# Side-chain replacements in a minibinder against thiamine diphosphokinase

The target is thiamine diphosphokinase from Lachnospiraceae, or possibly one domain of it. The binding site centres on a helix bearing both hydrophobic and charged side chains, with neighbouring strands and loops around it.

Target sequence: MKHFFIIAGGKIEDAFAIEVLKGFAEKTVIAADSGMEFLRRNEIVPQVIIGDFDSVSKETLEWFQKKEGIVWHRLNPQKDDTDTEFALRLAISMGAECITVLGGTGSRLDHVLGNIELLGIGLELGVEIELLDANNRIRMTDNGMVLKKEEQFGKYVSLIPYTAQVEHLYLAGFKYPLADYCLKGFCSIGVSNEITEEQAEITFENGILIVIESRDDAAMADES

Starting binder, 63 residues: NEIVEELLERFESWVLTDDDEHSIKQAKQSYPVLDDVEDEEERKKYKKRFDAALDFFEFRARR

Here is the predicted structure of the unmutated complex.
């Protein structure tokens, strides 16, 4: 399976991101703009570097320029979400089957919402894409998902309709199950659900869902 | 299918060039080769790769 990582310019918690990257011996890493700074301070060499580099230190640029084999895509000055879209479409063109975006959250909310929108590229082109940070795993689906409790990212699973509605929604194996439900926008049904059985299943017939697996910081979890 | 795999390698090399008009033309003209792939599952997999390449070239061209 061809797994690509895009390191974008939003906040990254290094210990978490390093642990995620170490889990994949066979991977391709693409750095977008200031995402190079995370890679530099952790001495990780990407296969591809993208951006205009206006916000990247000279020392970081020089360190990577000394490396052999990096493919560089210099872009015209643009907003960060444009660099992320370029990186996603490039990764897919290079044969990505699964893409994890680190640093795609932890910035201005308009950038984060734009990055969530870009998950739809994966639906169009048949590639799994996720935004990932220490507290959130964000995916988009047009046909549902199976989640195993043993492998859950965090305690909570939240469903946000991307389309005006999601029809014939079934939630099985969750604390708050649903059967043949029409999930509409402008309501909070589907937020902060929990997996209760060994396997939970999300199915529906029409629409697009944003699925957010989430967890609180470890300090808050200890208080319970 | 060695011919389809060779075309995919060419698409990947064209990602490194800025001649998007040529890359778009060549990618579009290459689709009929997929008709020679008899296994439906394999043909669908290759088509996804062709679609992904064309998507990138068209995206880059309109920037």

Every structure and binding outcome described here was computed rather than measured. Each mutant was made from the running best, initially the starting binder, and compared with it.

## Phe59Ile

One would expect the Phe59Ile mutant to bind more weakly than the starting binder. Phe59, in the binder's third helix, had rested against the target's Glu85, Phe86 and Arg89. With isoleucine, no reliable bound arrangement emerged, perhaps because a short, branched side chain could not cover the same surface as a ring. Phe59 stayed.

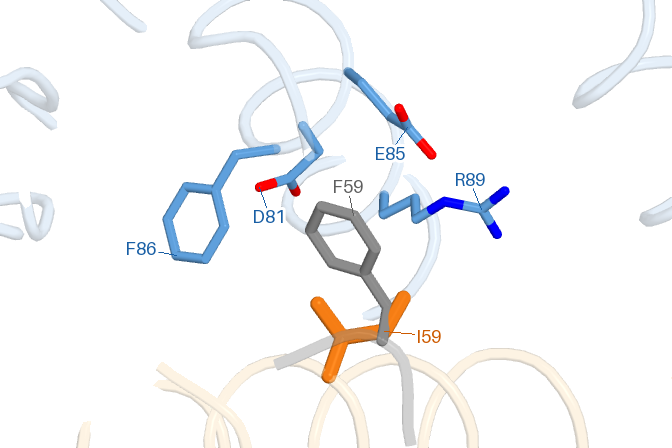
Phe59Ile, with the old side chain in gray, the new one in orange, and target residues Asp81, Glu85, Phe86 and Arg89 in blue. Here and below, any dashes link polar atoms that lie close in one sampled model; some don't hold up in repeat predictions, and the text doesn't count them.

## Ala52Gly

By the model's reckoning, Ala52Gly was a far stronger binder than the running best. Ala52, in the third helix, had packed against the target's Ile92, whereas glycine only grazed Ile92 and Ser93. Elsewhere, binder Lys45 gained a salt bridge to target Glu97, and binder Arg60 lost contact with target Phe86. Removing the methyl group may have let the helix settle differently against the target. Ala52Gly was carried forward.

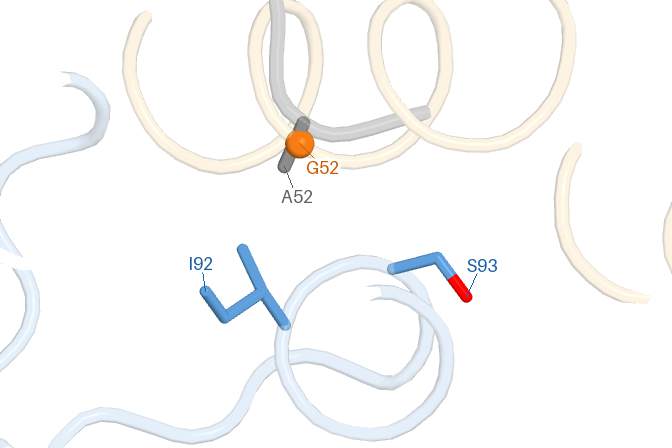
Ala52Gly beside the target's Ile92 and Ser93.

## Ala53Gln

In silico, the affinity of Ala53Gln declined sharply relative to the running best. Ala53, in the third helix, had scarcely reached the target's Ser93. Glutamine packed against that residue and hydrogen-bonded to its backbone, so the contacts alone did not explain the loss. Ala53 was retained.

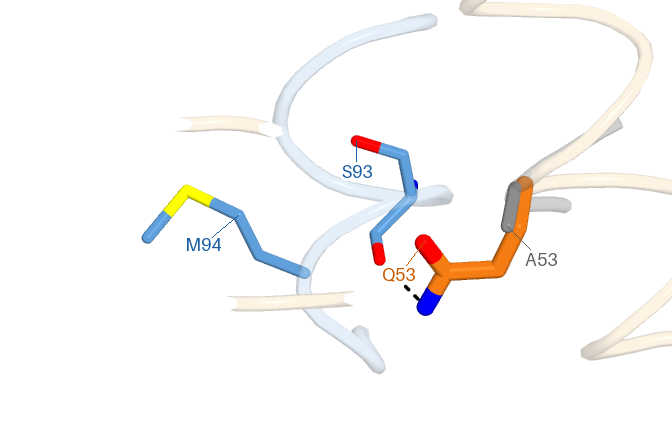
Ala53Gln near the target's Ser93 and Met94.

## Phe56Thr

Phe56Thr would be expected to bind far more weakly than the running best. From the third helix, Phe56 had nestled among the target's Phe86, Arg89, Leu90 and Ser93. The threonine mutant could not be placed on the target with confidence, probably because a small, polar side chain was a poor substitute on this largely nonpolar patch. Phe56 stayed.

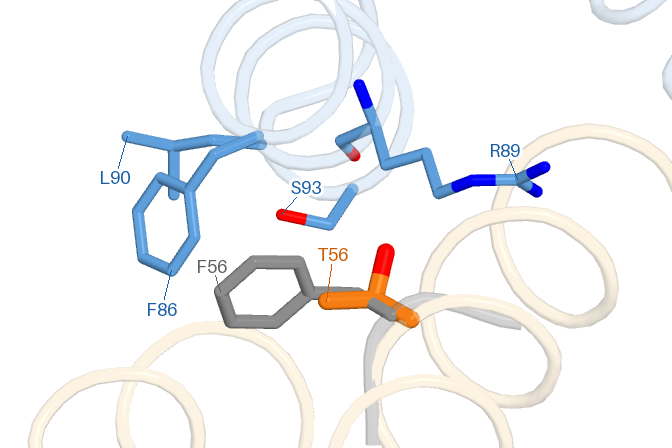
Phe56Thr laid onto the earlier design's pose, with target residues Phe86, Arg89, Leu90 and Ser93.

## Glu12Gln

The model rated Glu12Gln a stronger binder than the running best. Glu12, in the binder's first helix, had made no lasting contact with the target. Glutamine formed a hydrogen bond to the backbone of target Ser93, although the salt bridge between binder Lys45 and target Glu97 disappeared. Unlike a carboxylate, an amide can donate a hydrogen bond to a backbone carbonyl, which plausibly explained the gain. Glu12Gln joined Ala52Gly in the running best.

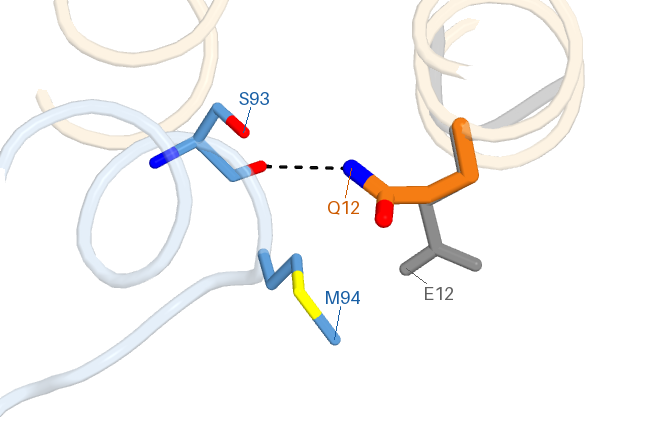
Glu12Gln alongside the target's Ser93 and Met94.

## Phe56Trp

With Phe56Trp, computed affinity fell far below that of the running best. Tryptophan touched the same target residues as phenylalanine: Phe86, Arg89, Leu90 and Ser93. The unchanged partners offered no explanation, though the larger ring system may have fitted awkwardly among them. The replacement was dropped.

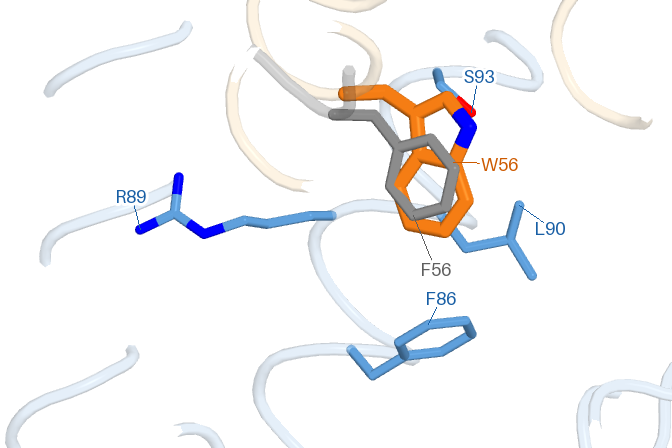
Phe56Trp with the target's Phe86, Arg89, Leu90 and Ser93.

## Phe56Gln

One would expect Phe56Gln to hold the target much less tightly than the running best. Where phenylalanine had lain against target Phe86, Leu90 and their neighbours, glutamine gave no dependable model of the complex. A flexible, polar side chain was presumably costly to bury there. Phe56 was kept.

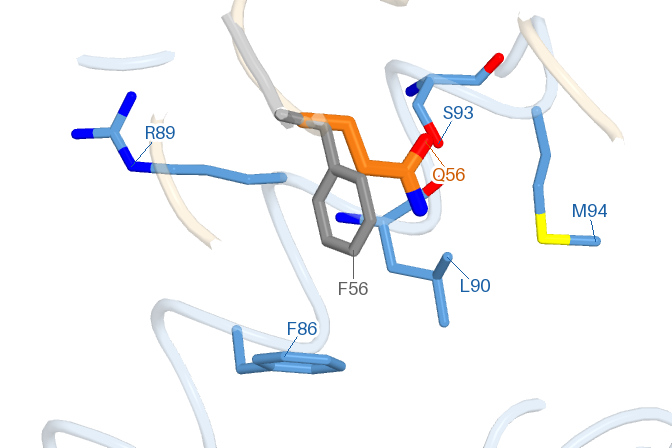
Phe56Gln superimposed on the earlier design's pose, with target residues Phe86, Arg89, Leu90, Ser93 and Met94.

## Phe59Tyr

By the model's reckoning, Phe59Tyr was about as good a binder as the running best. Tyrosine preserved the packing against target Glu85, Phe86 and Arg89. It also packed against Asp81 and hydrogen-bonded both to that residue and to the backbone of Phe86. The ring seemed to be what mattered, with the new bonds perhaps only repaying the cost of stripping water from the hydroxyl. The running best kept Phe59.

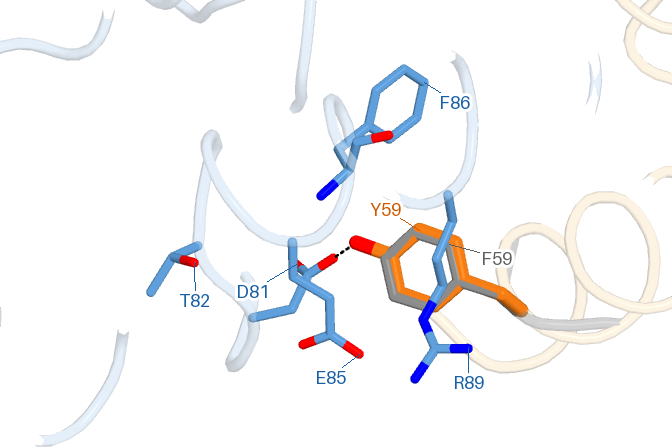
Phe59Tyr among target residues Asp81, Thr82, Glu85, Phe86 and Arg89.

## Asp55Ser

In silico, Asp55Ser lost affinity relative to the running best. Asp55, in the third helix, had formed a salt bridge with the target's Arg89 and leaned on Leu125. Serine kept the Leu125 contact but offered Arg89 only a hydrogen bond, suggesting that the negative charge contributed. Asp55 stayed.

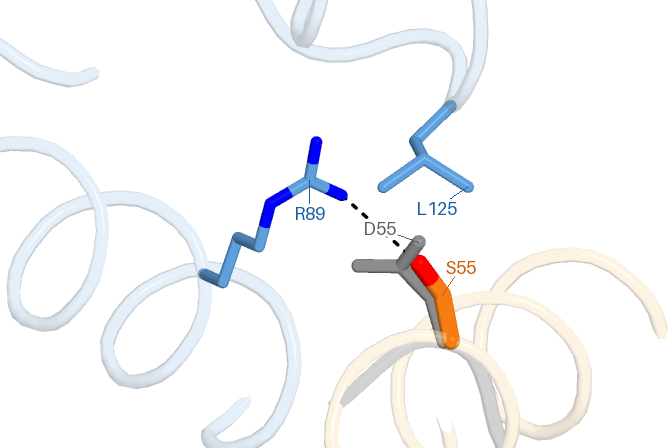
Asp55Ser beside the target's Arg89 and Leu125.

## Phe59Leu

Phe59Leu would be expected to bind far more weakly than the running best. Leucine still met target Phe86 and Arg89, but touched Asp81 in place of Glu85.

The changes spread across the interface. Binder Gln12 traded its hydrogen bond to target Ser93 for contact with Met94, and binder Val15 and Leu16 settled against target Ser93 and Val71, respectively. Meanwhile, binder Lys48 and Arg49 lost their packing against target Gly126 and Gly95. Without a flat ring at position 59, the binder appeared to shift into a less favorable position. The replacement was set aside.

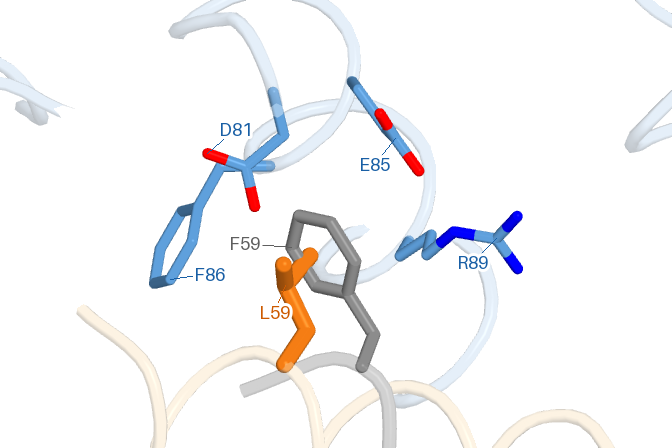
Phe59Leu with target residues Asp81, Glu85, Phe86 and Arg89.

## Phe56Met

The model judged Phe56Met a much weaker binder than the running best. Methionine kept phenylalanine's target partners, while binder Gln12 gained packing against target Met94, and binder Asp55 against target Arg89. These contacts did not account for the decline, but a flexible chain may have filled the site less well than a rigid ring. Phe56 remained.

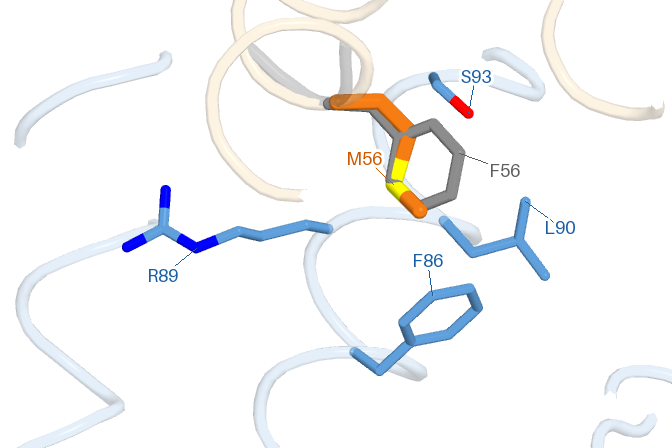
Phe56Met amid the target's Phe86, Arg89, Leu90 and Ser93.

## Asp55Pro

Predicted affinity for Asp55Pro dropped steeply from that of the running best. Aspartate had engaged target Arg89 and Leu125, whereas the proline mutant had no convincing placement. Proline removed the charge and, lacking a backbone amide hydrogen, probably disturbed the third helix as well. It was not adopted.

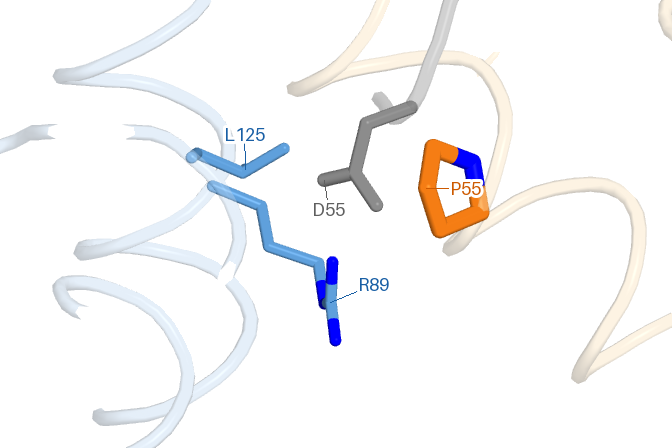
Asp55Pro near the target's Arg89 and Leu125.

## Val15Leu

One would expect Val15Leu to bind more tightly than the running best. Val15, in the first helix, had only brushed the target's His73, Leu90 and Ser93 in that design. Leucine packed against Ser93, its extra reach likely closing a gap. Val15Leu was carried forward with Glu12Gln + Ala52Gly.

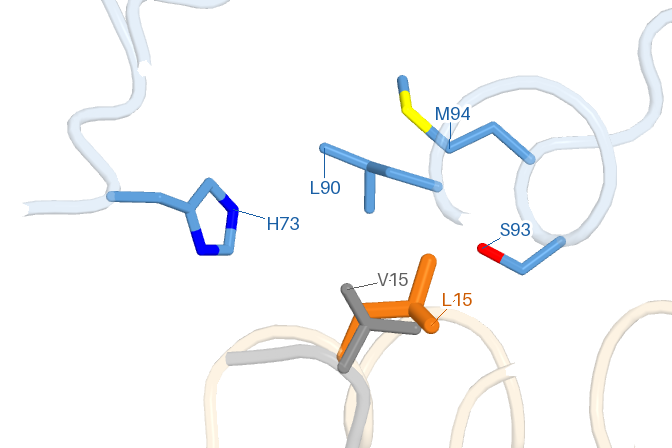
Val15Leu with target residues His73, Leu90, Ser93 and Met94.

## Gln12Phe

By the model's reckoning, Gln12Phe was a far weaker binder than the running best. The hydrogen bond to the backbone of target Ser93 gave way to packing against Met94. Phenylalanine's side chain cannot donate such a bond, and hydrophobic bulk apparently did not compensate. Gln12 stayed.

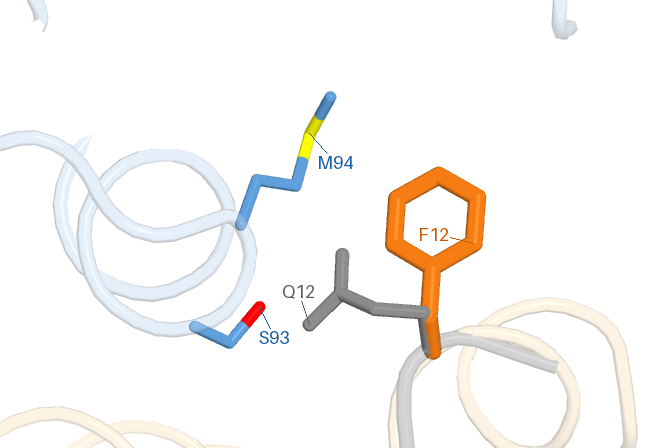
Gln12Phe beside the target's Ser93 and Met94.

## Asp55Trp

In silico, the affinity of Asp55Trp fell far short of the running best. Aspartate had paired with target Arg89 and touched Leu125, but with tryptophan the binder's position was uncertain. Lost charge and added bulk may both have contributed. Asp55 was retained.

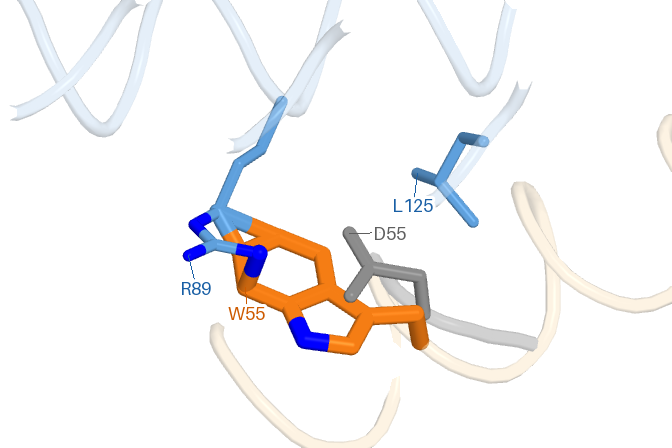
Asp55Trp alongside the target's Arg89 and Leu125.

## Phe56Tyr

Phe56Tyr would be expected to bind more weakly than the running best. Like phenylalanine, tyrosine lay against target Phe86, Arg89, Leu90 and Ser93, so the contacts left the difference unexplained. Its hydroxyl gained no hydrogen bond to the target and may have been costly to accommodate. The running best was unchanged.

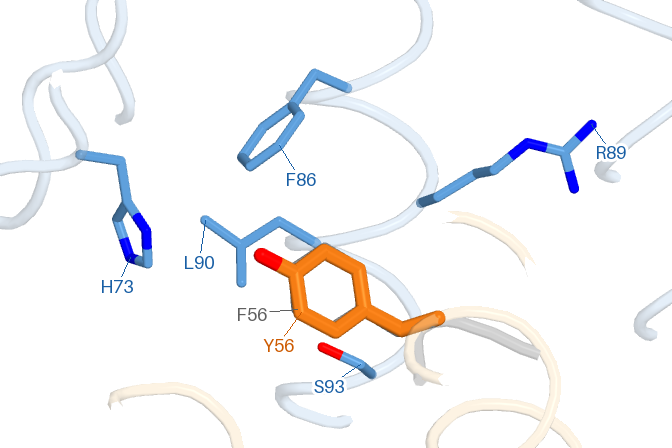
Phe56Tyr among target residues His73, Phe86, Arg89, Leu90 and Ser93.

## Glu12Gln + Val15Leu + Ala52Gly

The best design overall carried Glu12Gln + Val15Leu + Ala52Gly. It was predicted to bind far more tightly than the starting binder, through a confidently modelled interface.

Final sequence: NEIVEELLERFQSWLLTDDDEHSIKQAKQSYPVLDDVEDEEERKKYKKRFDGALDFFEFRARR

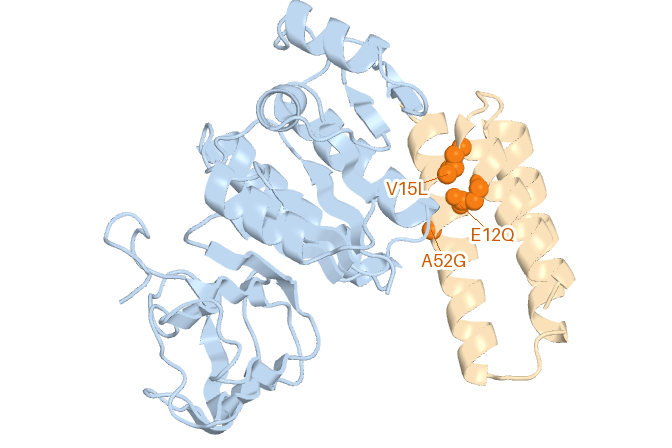
The whole final complex, with the target in pale blue, the binder in pale orange, and side chains that differ from the start as orange spheres.

## What this target wants from a binder

The predictions favored two aromatic rings on the binder's third helix, both against the target's Phe86 and Arg89. Position 56 preferred phenylalanine to everything tried: tyrosine lowered predicted affinity, and threonine, glutamine, methionine and tryptophan lowered it greatly. Position 59 accepted phenylalanine or tyrosine, while leucine and isoleucine fared worse. Beside the rings, aspartate at position 55 was favored as a charged partner for target Arg89, over serine and especially over proline or tryptophan.

Around target Ile92 and Ser93, the models favored small residues on the third helix, with glycine at 52 and alanine at 53. From the first helix, they favored a hydrogen-bonding glutamine at 12 over glutamate or phenylalanine, and the longer leucine over valine at 15. Extra contacts alone were a poor guide, since several mutants gained them with no rise in predicted affinity.